The target is a STAS/SEC14 domain-containing protein from Flavobacteriaceae.

Target sequence: MIDNEDYTFKEVNIGKLQYNEKYIIAIFNEGVDINFKNFSEVATIIKSQFENRPFGFIANRVNSYSINLSDADRFNKTFPNVKAYAVVAHNSITERVFEIEERFFKFNRKSFRDLGGAIDWVENTLSCIE

Starting binder, the first incumbent: SDPETERLIRELSDALAEAARRPEPPSSIRQLRRALVAFVDYNPEYREDFAEVLRRLQEMIDA

Folding the sequences together gives this model.
């Protein structure tokens, strides 16, 4: 649960985003199969907000969706400045999906049981990069 | 198969057993199947290792 005035909120084709100058939280739609093409609206927002600065990406997986893992290399190359990639997993099935995805992505990735823990980890990780 | 693959198979099997006892939304099962299919398609040397888990996932989707 995130309620404060410091976030920008955006609806996009594949879900909802809220972000500040440090990180972005994404809730993607139930049943979507995310690929590099349909991620383009999110990618535009990320590039505009963070440019080349280190940032955190938090996937709050309240819905069940998939990522087309054949695009993983393209994601890895396009976002070299993602320094913390957090997944909030609300059940064991989602945790197993995260573990499979880990075999494809090269981001600094970690799973959490709740959003607060993910935010804390992202903020701590970003502060240590300096 | 290597120890990390054996661990993942064991954890997948445990998660499916739990889902059979406390049903998960169908989309969660489909999500897991899609991820695992992608993994074995990219790494065909592991296809036999995950064959049983994939069979169980399909049965749960079809039920």
């Amino acid at each position: 649960m995130i309620d404060n005035e410091d976030y920008t909120f955006k609806e996009v084709n594949i879900g909802k985003l809220q972000y500040n100058e440090k990180y972005i939280i994404a809730i993607f739609n139930e049943g979507v199969d995310i690929n590099f093409k349909n991620f383009s609206e999110v990618a535009t927002i990320i590039k505009s907000q963070f440019e080349n600065r280190p940032f955190g990406f938090i996937a709050n997986r309240v819905n069940s969706y998939s990522i087309n893992l054949s695009d993983a290399d393209r994601f890895n190359k396009t976002f070299p400045n993602v320094k913390a990639y957090a997944v909030v997993a609300h059940n064991s099935i989602t945790e197993r999906v995260f573990e499979i995805e880990e075999r494809f992505f090269k981001f600094n990735r970690k799973s959490f049981r709740d959003l607060g823990g993910a935010i804390d980890w992202v903020e701590n990780t970003l502060s240590c990069i300096e | 198969s290597d120890p990390e693959t054996e661990r993942l198979i064991r954890e997948l099997s445990d998660a499916l057993a739990e889902a059979a006892r406390r049903p998960e939304p169908p989309s969660s099962i489909r999500q897991l199947r899609r991820a695992l299919v992608a993994f074995v398609d990219y790494n065909p040397e592991y296809r036999e290792d995950f064959a049983e888990v994939l069979r169980r996932l399909q049965e749960m989707i079809d039920a």

The structures here are computer models, and whether each change raises, lowers or preserves binding is likewise a computed judgment, not a measurement.

## Serine 28 to alanine

Serine 28 sits on the binder's second helix, where it hydrogen-bonds to the target's Ser64 and rests against the target's Ile93. The mutation removes the hydroxyl and leaves a small methyl group.

Could you give a verdict on serine 28 to alanine: a help, a hindrance, or neither for binding the target?

Prediction: Neither, really. The design ranks about level with the incumbent, which stays in place. Alanine 28 has only slight contact with Ser64 and Ile93, while the binder's Gln31 picks up contact with the target's Ser66. The lost hydrogen bond was probably worth little here.

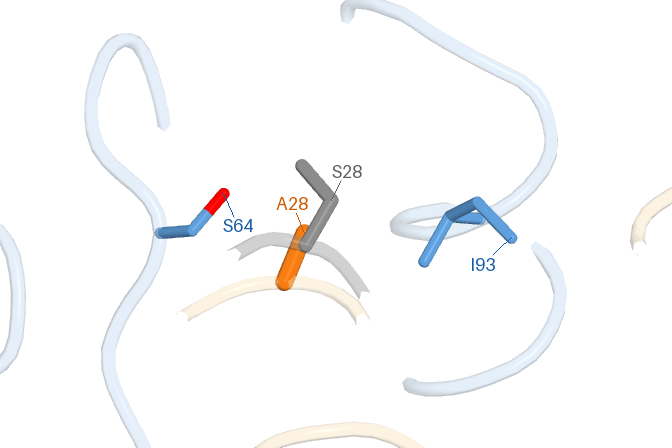
Close-up of serine 28 to alanine, with the old side chain in gray, the new one in orange, and the target's Ser64 and Ile93 in blue. Each close-up shows one of several predicted models, with close polar atoms joined by dashes; the description keeps to bonds found in a majority of the models.

## Leucine 16 to alanine, with glutamine 31 to asparagine

Leucine 16, on helix 1, only grazes the target's Ile93. Glutamine 31, on helix 2, lies against the target's Ser64, Tyr65 and Val97 and hydrogen-bonds to the backbone of Tyr65. Both side chains are shortened together.

Does this double variant lose affinity for the target?

Prediction: Yes, affinity is expected to fall, plainly though not drastically, so the incumbent stays. Alanine 16 has no steady target contact. Asparagine 31 hydrogen-bonds to Ser64 and touches Tyr65 and Ser66, but no longer reaches Val97. Lost reach at position 31 may contribute, though the pair cannot be separated.

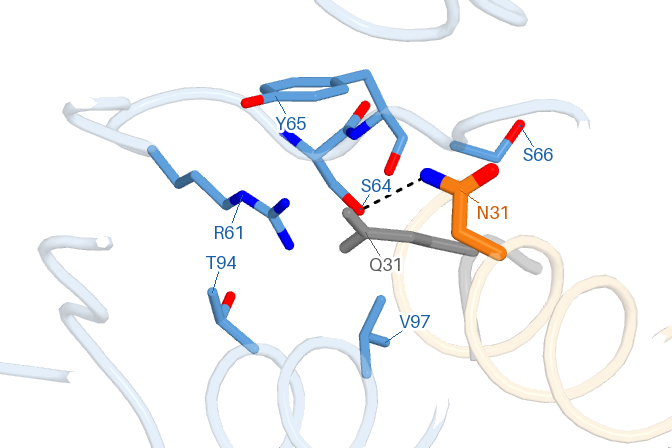
Close-up of glutamine 31 to asparagine, with the target's Arg61, Ser64, Tyr65, Ser66, Thr94 and Val97.

## Glutamic acid 11 to serine, with glutamine 31 to isoleucine

Glutamic acid 11, on helix 1, forms a salt bridge with the target's Arg96 but also sits near the target's Glu99, a like charge. Glutamine 31 has the contacts described above. One mutation removes a charge; the other swaps a polar side chain for a greasy one.

Which direction does the affinity for the target move with this pair?

Prediction: Upward, and by a large margin; this design becomes the incumbent. Serine 11 hydrogen-bonds to Glu99, and isoleucine 31 covers the target's Gly31, Ser64, Tyr65 and Ser66. Elsewhere the binder's Thr5 bonds to Arg103, Leu8 gains Ile100, and Arg34 bonds to the backbone of Gly31, while Arg7 loses its salt bridge with Glu99. Relief of the repulsion near Glu99 is one plausible reason, but neither mutation can claim the credit alone.

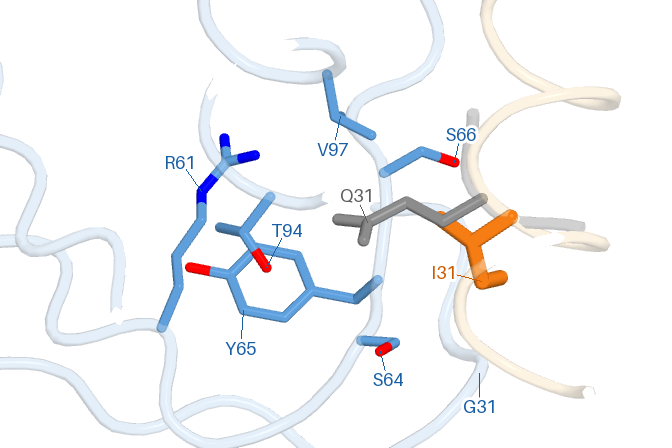
Close-up of glutamine 31 to isoleucine, with the target's Gly31, Arg61, Ser64, Tyr65, Ser66, Thr94 and Val97.

## Arginine 34 to glutamine

In the new incumbent, arginine 34 on helix 2 reaches a target loop. Its side chain hydrogen-bonds to the backbone of Gly31 and Val32 and to Ser66, and lies against Asp33. Glutamine is shorter and uncharged.

Does arginine 34 to glutamine improve binding, or is it a liability?

Prediction: It's a liability, and a large one; the incumbent stays. Glutamine 34 keeps only the hydrogen bond to Ser66. Contacts made by the binder's Thr5, Leu8 and Ser28 also disappear. The likely reason is that glutamine lacks the length and positive charge that suit this loop and its Asp33.

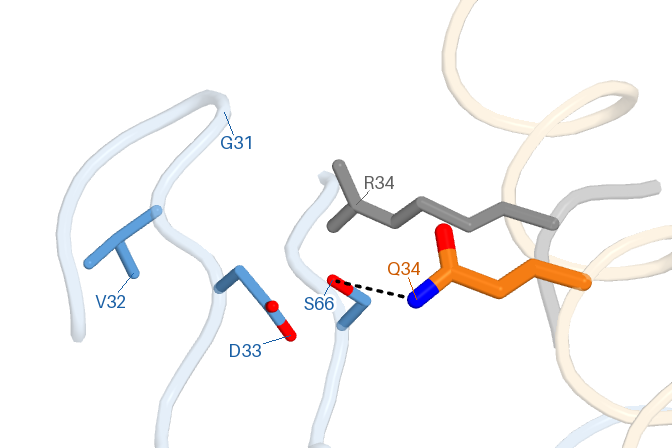
Close-up of arginine 34 to glutamine, with the target's Gly31, Val32, Asp33 and Ser66.

## Leucine 8 to valine

Leucine 8, on helix 1, lies against the target's Glu99 and Ile100. Valine is also nonpolar, but smaller.

Classify the effect of leucine 8 to valine on binding to the target as increased, decreased, or unchanged.

Prediction: Decreased, by a wide margin, so leucine stays. Valine 8 loses both contacts and has only a faint one with Arg103. The hydrogen bonds from the binder's Thr5 and Ser11 to Arg103 and Glu99 go too, although isoleucine 31 gains Val97. Valine is probably too short to fill the space leucine occupies.

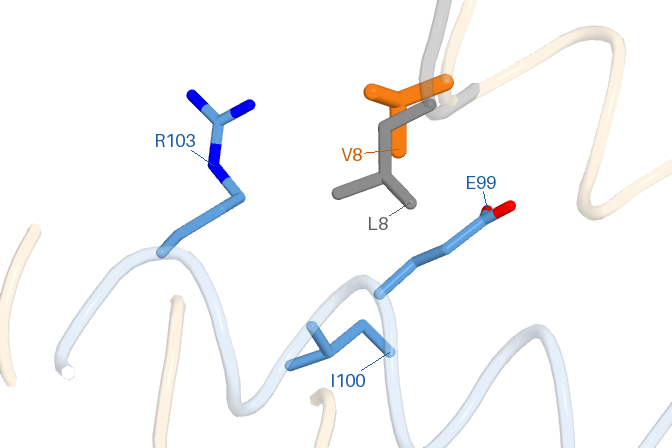
Close-up of leucine 8 to valine, with the target's Glu99, Ile100 and Arg103.

## Phenylalanine 39 to tyrosine

Phenylalanine 39, on helix 2, lies against the target's Ile100, Arg103 and Phe104. Tyrosine keeps the aromatic ring and adds a hydroxyl.

Could you give a verdict on phenylalanine 39 to tyrosine: a help, a hindrance, or neither?

Prediction: Neither, really. The two designs rank about the same, and the incumbent is kept. Tyrosine 39 touches the same three residues, which fits the idea that the ring does most of the work. Thr5's bond to Arg103 and Ser28's contact with Ile93 vanish without a visible penalty, a useful warning against reading too much into either loss.

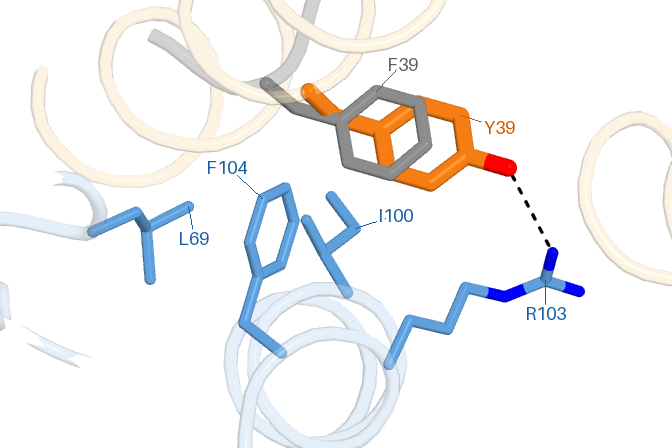
Close-up of phenylalanine 39 to tyrosine, with the target's Leu69, Ile100, Arg103 and Phe104.

## Leucine 8 to methionine

Position 8 comes up again. Leucine there touches the target's Glu99 and Ile100; methionine is nonpolar too, but longer and unbranched.

Does the leucine 8 to methionine variant lose affinity for the target?

Prediction: Yes, affinity is expected to drop, plainly but less than with valine, and leucine remains. Methionine 8 keeps Ile100 but loses Glu99, and serine 11 loses its hydrogen bond to Glu99. Isoleucine 31 gains Val97, evidently not enough to compensate. Methionine's different shape probably fills this spot less well.

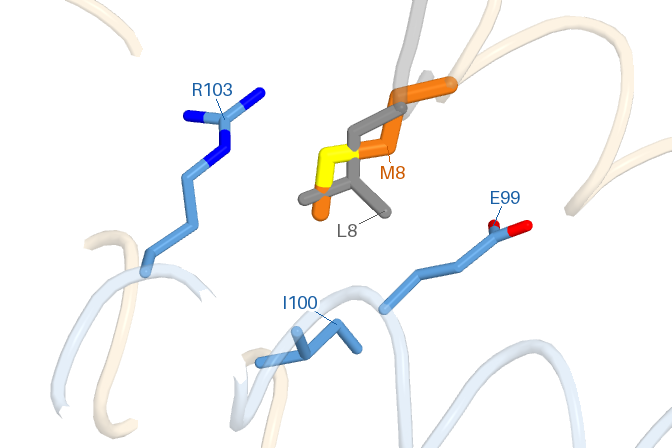
Close-up of leucine 8 to methionine, with the target's Glu99, Ile100 and Arg103.

## Serine 28 to arginine

The incumbent still has serine 28, which now touches only the target's Ile93. Arginine is much longer and positively charged.

Which direction does the affinity for the target move with serine 28 to arginine?

Prediction: Upward, by a clear step, and arginine 28 is carried forward. It keeps contact with Ile93 and adds the target's Asn91. The likely benefit is reach: a long side chain can cover both residues.

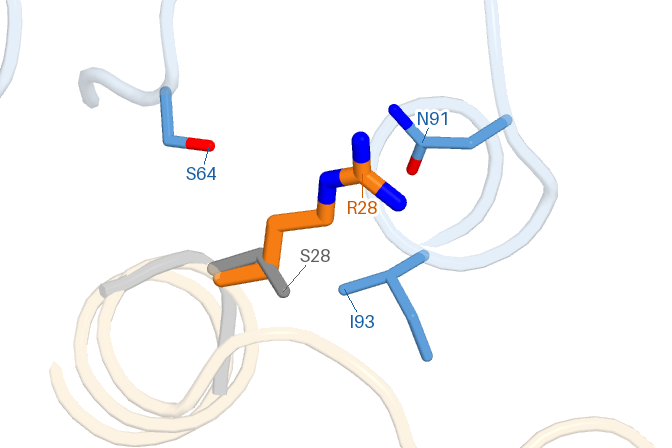
Close-up of serine 28 to arginine, with the target's Ser64, Asn91 and Ile93.

## Leucine 12 to valine, with glutamic acid 24 to aspartic acid

Leucine 12, on helix 1, lies against the target's Arg96. Glutamic acid 24, in the loop between the helices, touches Ile93. Both side chains become smaller while keeping their character.

Does this pair improve binding, or is it a liability?

Prediction: It's a liability, and a severe one; the incumbent is unchanged. Yet valine 12 still touches Arg96, aspartic acid 24 still touches Ile93, and the binder's Ala38 even gains Leu69. The contacts do not explain the drop, nor can it be assigned to one mutation.

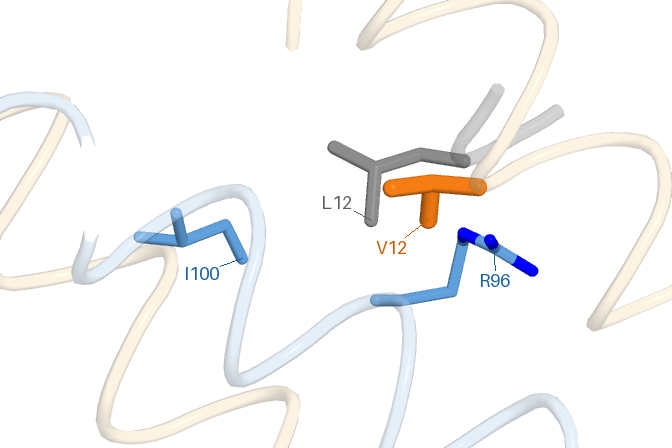
Close-up of leucine 12 to valine, with the target's Arg96 and Ile100.

## Leucine 8 to glutamic acid

Leucine 8 still covers Glu99 and Ile100 on the target. This mutation puts a negative charge there, with the target's Arg103 nearby.

Classify the effect of leucine 8 to glutamic acid on binding as increased, decreased, or unchanged.

Prediction: Decreased, by a large amount, so the design is set aside. Glutamic acid 8 does form a salt bridge with Arg103, but it gives up Glu99 and Ile100. Thr5 and Ser11 lose their hydrogen bonds, while Leu16 and Ala38 gain contacts with Arg96 and Leu69. One new salt bridge probably cannot repay the loss of nonpolar cover over Ile100.

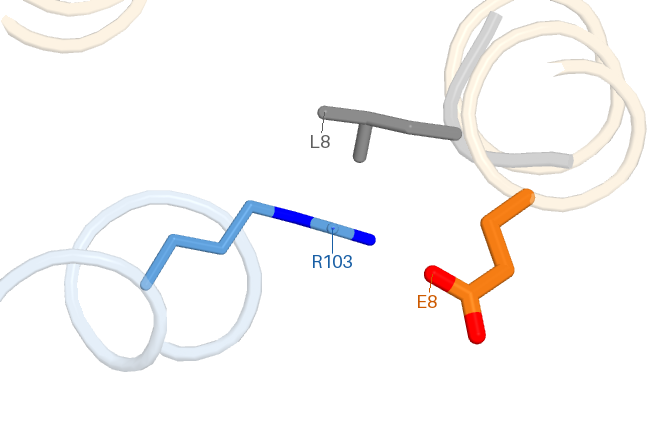
Close-up of leucine 8 to glutamic acid, the old binder laid onto the new pose, with the target's Arg103.

## Tyrosine 42 to leucine

Tyrosine 42, near the end of helix 2, touches the target's Ser70 and Phe104. Leucine gives up the ring and hydroxyl for a compact, fully nonpolar side chain.

Could you give a verdict on tyrosine 42 to leucine: a help, a hindrance, or neither?

Prediction: A help, and a clear one; this becomes the incumbent. Leucine 42 keeps Ser70 and Phe104 and adds Leu69, which Ala38 now touches as well. A nonpolar side chain probably suits the greasy surface of Leu69 and Phe104 better.

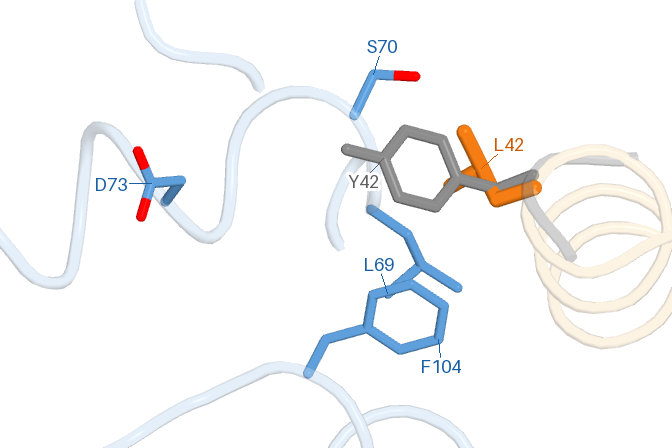
Close-up of tyrosine 42 to leucine, with the target's Leu69, Ser70, Asp73 and Phe104.

## Leucine 8 to phenylalanine

At position 8, leucine's contacts are again Glu99 and Ile100. Phenylalanine stays nonpolar but is bulkier and aromatic.

Does the leucine 8 to phenylalanine variant lose affinity for the target?

Prediction: Yes, a plain loss is expected, and leucine is retained. Phenylalanine 8 touches the same two residues; the only listed loss is Thr5's bond to Arg103, which also vanished harmlessly with tyrosine 39. Contacts alone don't settle the matter, but the ring may simply be too bulky here.

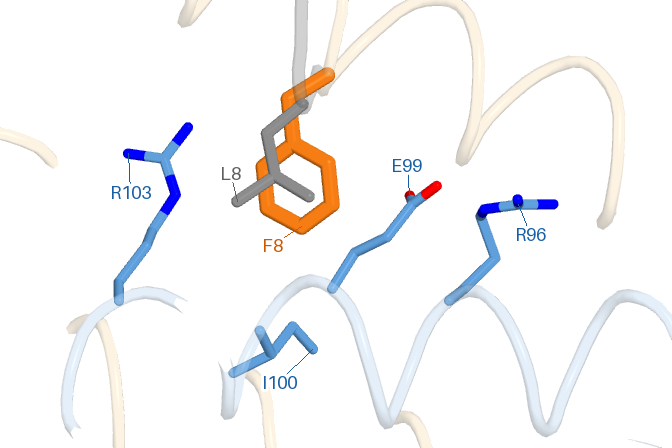
Close-up of leucine 8 to phenylalanine, with the target's Arg96, Glu99, Ile100 and Arg103.

## Arginine 28 to serine

This mutation restores the original residue at position 28, now alongside leucine 42. Arginine 28 touches the target's Asn91 and Ile93.

Which direction does the affinity for the target move with arginine 28 to serine?

Prediction: Downward, plainly, so arginine stays. Serine 28 touches Ile93 but not Asn91. The result mirrors the earlier swap and again suggests that the longer side chain's reach matters.

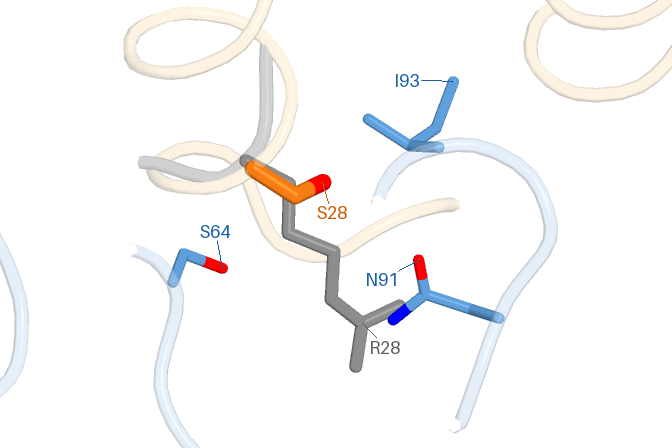
Close-up of arginine 28 to serine, with the target's Ser64, Asn91 and Ile93.

## Leucine 12 to phenylalanine, with leucine 42 to valine

Leucine 12 touches Arg96, and leucine 42 touches Leu69, Ser70 and Phe104. One side chain grows while the other shrinks.

Does this pair improve binding, or is it a liability?

Prediction: It's a liability, by a large margin, and neither mutation is kept. Phenylalanine 12 adds Ile100 to Arg96, but Leu8 loses Ile100. Valine 42 keeps only Phe104. Arg7 regains a salt bridge with Glu99, to no visible benefit. Valine's smaller size may cost contact at position 42, but the two effects remain tangled.

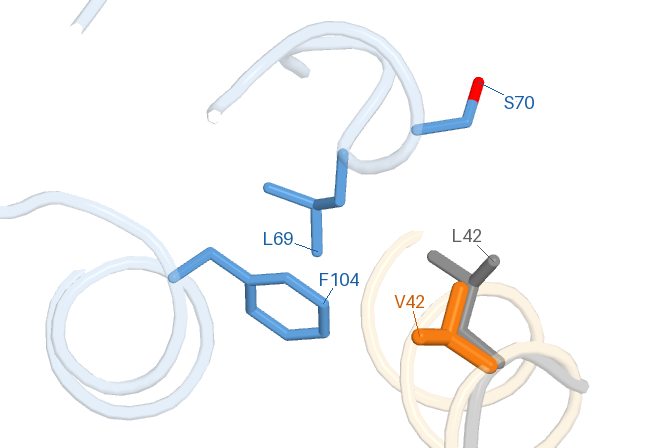
Close-up of leucine 42 to valine, with the target's Leu69, Ser70 and Phe104.

## Leucine 12 to glutamic acid, with asparagine 43 to methionine

Leucine 12 lies against Arg96; asparagine 43, in the loop after helix 2, is only marginally in contact with Phe104. The pair brings a negative charge to one site and a long nonpolar side chain to the other.

Classify the effect of this pair on binding as increased, decreased, or unchanged.

Prediction: Decreased, and heavily; the incumbent holds. Methionine 43 gains firm contact with Phe104, but glutamic acid 12 hardly meets Arg96 despite the opposite charge. Contacts from Thr5, Ser11 and Ile29 are also lost. Losing nonpolar bulk at position 12 may be the problem, though the pairing leaves doubt.

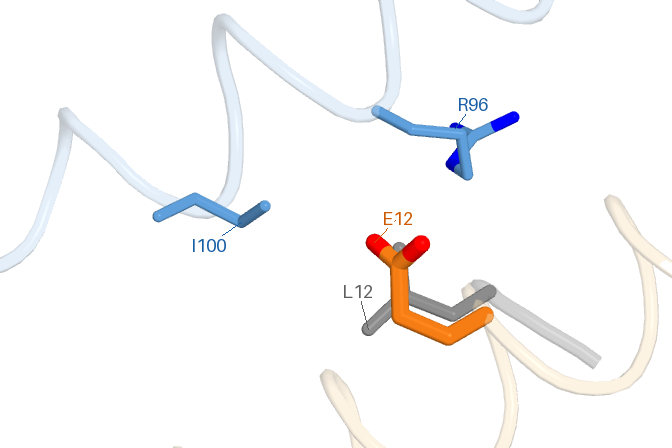
Close-up of leucine 12 to glutamic acid, with the target's Arg96 and Ile100.

## Arginine 28 to leucine, with isoleucine 31 to asparagine

Arginine 28 touches Asn91 and Ile93; isoleucine 31 covers Gly31, Ser64, Tyr65 and Ser66. Here the charged residue turns nonpolar and the nonpolar one turns polar.

Could you give a verdict on this pair: a help, a hindrance, or neither?

Prediction: A hindrance, and a large one; both original side chains stay. Leucine 28 loses Asn91, and asparagine 31 is left with a hydrogen bond to the backbone of Tyr65. Arg34 also loses its bonds to the backbone of Gly31 and Val32. The shrunken contact at both positions fits the drop, without showing which matters more.

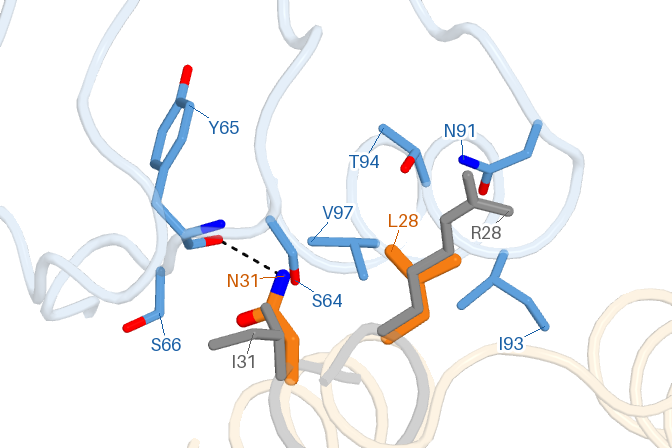
Close-up of arginine 28 to leucine and isoleucine 31 to asparagine, with the target's Ser64, Tyr65, Ser66, Asn91, Ile93, Thr94 and Val97.

## Serine 27 to aspartic acid

Serine 27, at the start of helix 2, hydrogen-bonds to the target's Glu30. Aspartic acid brings a negative charge close to that negative residue.

Does the serine 27 to aspartic acid variant lose affinity for the target?

Prediction: No, affinity is expected to be roughly preserved, and the incumbent stays as it is. The hydrogen bond is gone and two like charges now sit near each other, which would suggest a penalty. The contacts don't explain why none appears; perhaps this edge position carries little weight.

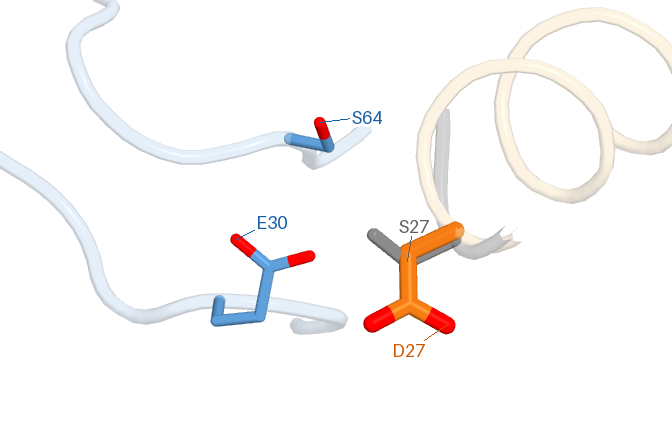
Close-up of serine 27 to aspartic acid, with the target's Glu30 and Ser64.

## Arginine 28 to lysine

Arginine 28 touches Asn91 and Ile93. Lysine keeps the positive charge and much of the length.

Which direction does the affinity for the target move with arginine 28 to lysine?

Prediction: Downward, plainly, and arginine is kept. Lysine 28 holds Asn91 but loses Ile93. Positive charge alone therefore seems insufficient; arginine's larger head group probably helps it cover both residues.

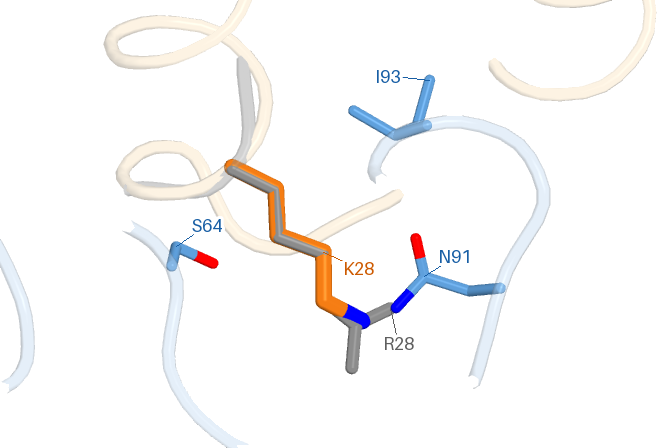
Close-up of arginine 28 to lysine, with the target's Ser64, Asn91 and Ile93.

## The best design and what the target wants

The overall best is the design that introduced leucine 42. It differs from the start by serine 11, arginine 28, isoleucine 31 and leucine 42, and is predicted to bind far better.

Final binder: SDPETERLIRSLSDALAEAARRPEPPSRIRILRRALVAFVDLNPEYREDFAEVLRRLQEMIDA

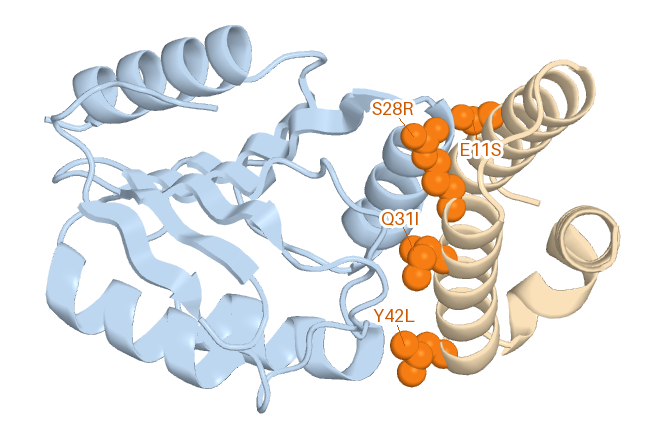
The whole final complex, with the target in pale blue, the binder in pale orange, and the side chains that differ from the start as orange spheres.

On helix 1, the predictions favor leucine at position 8, against the target's Glu99 and Ile100: valine, methionine, phenylalanine and glutamic acid all rank lower. Leucine 12, over Arg96, also looks worth keeping, but every alternative there came with a second mutation. Serine 11 avoids placing a negative charge beside Glu99, though its benefit was never isolated from that of isoleucine 31.

On helix 2, position 28 favors arginine, long enough to span Asn91 and Ile93; serine and lysine each cover only one. Position 31 appears to favor nonpolar isoleucine over asparagine, again with the doubt that comes from paired mutations. Position 34 wants arginine for the loop at Gly31, Val32 and Asp33. Position 39 wants an aromatic ring against Ile100, Arg103 and Phe104, with or without a hydroxyl. Position 42 favors leucine over tyrosine beside Leu69 and Phe104, while valine looks unpromising but was not tested alone.

The predictions therefore advise against shortening arginine 34, placing a charge at position 8, or trading nonpolar cover for a single new polar contact. Position 27 seems tolerant. Contact lists are a guide rather than a verdict: some losses cost nothing, and some poor designs kept nearly every contact.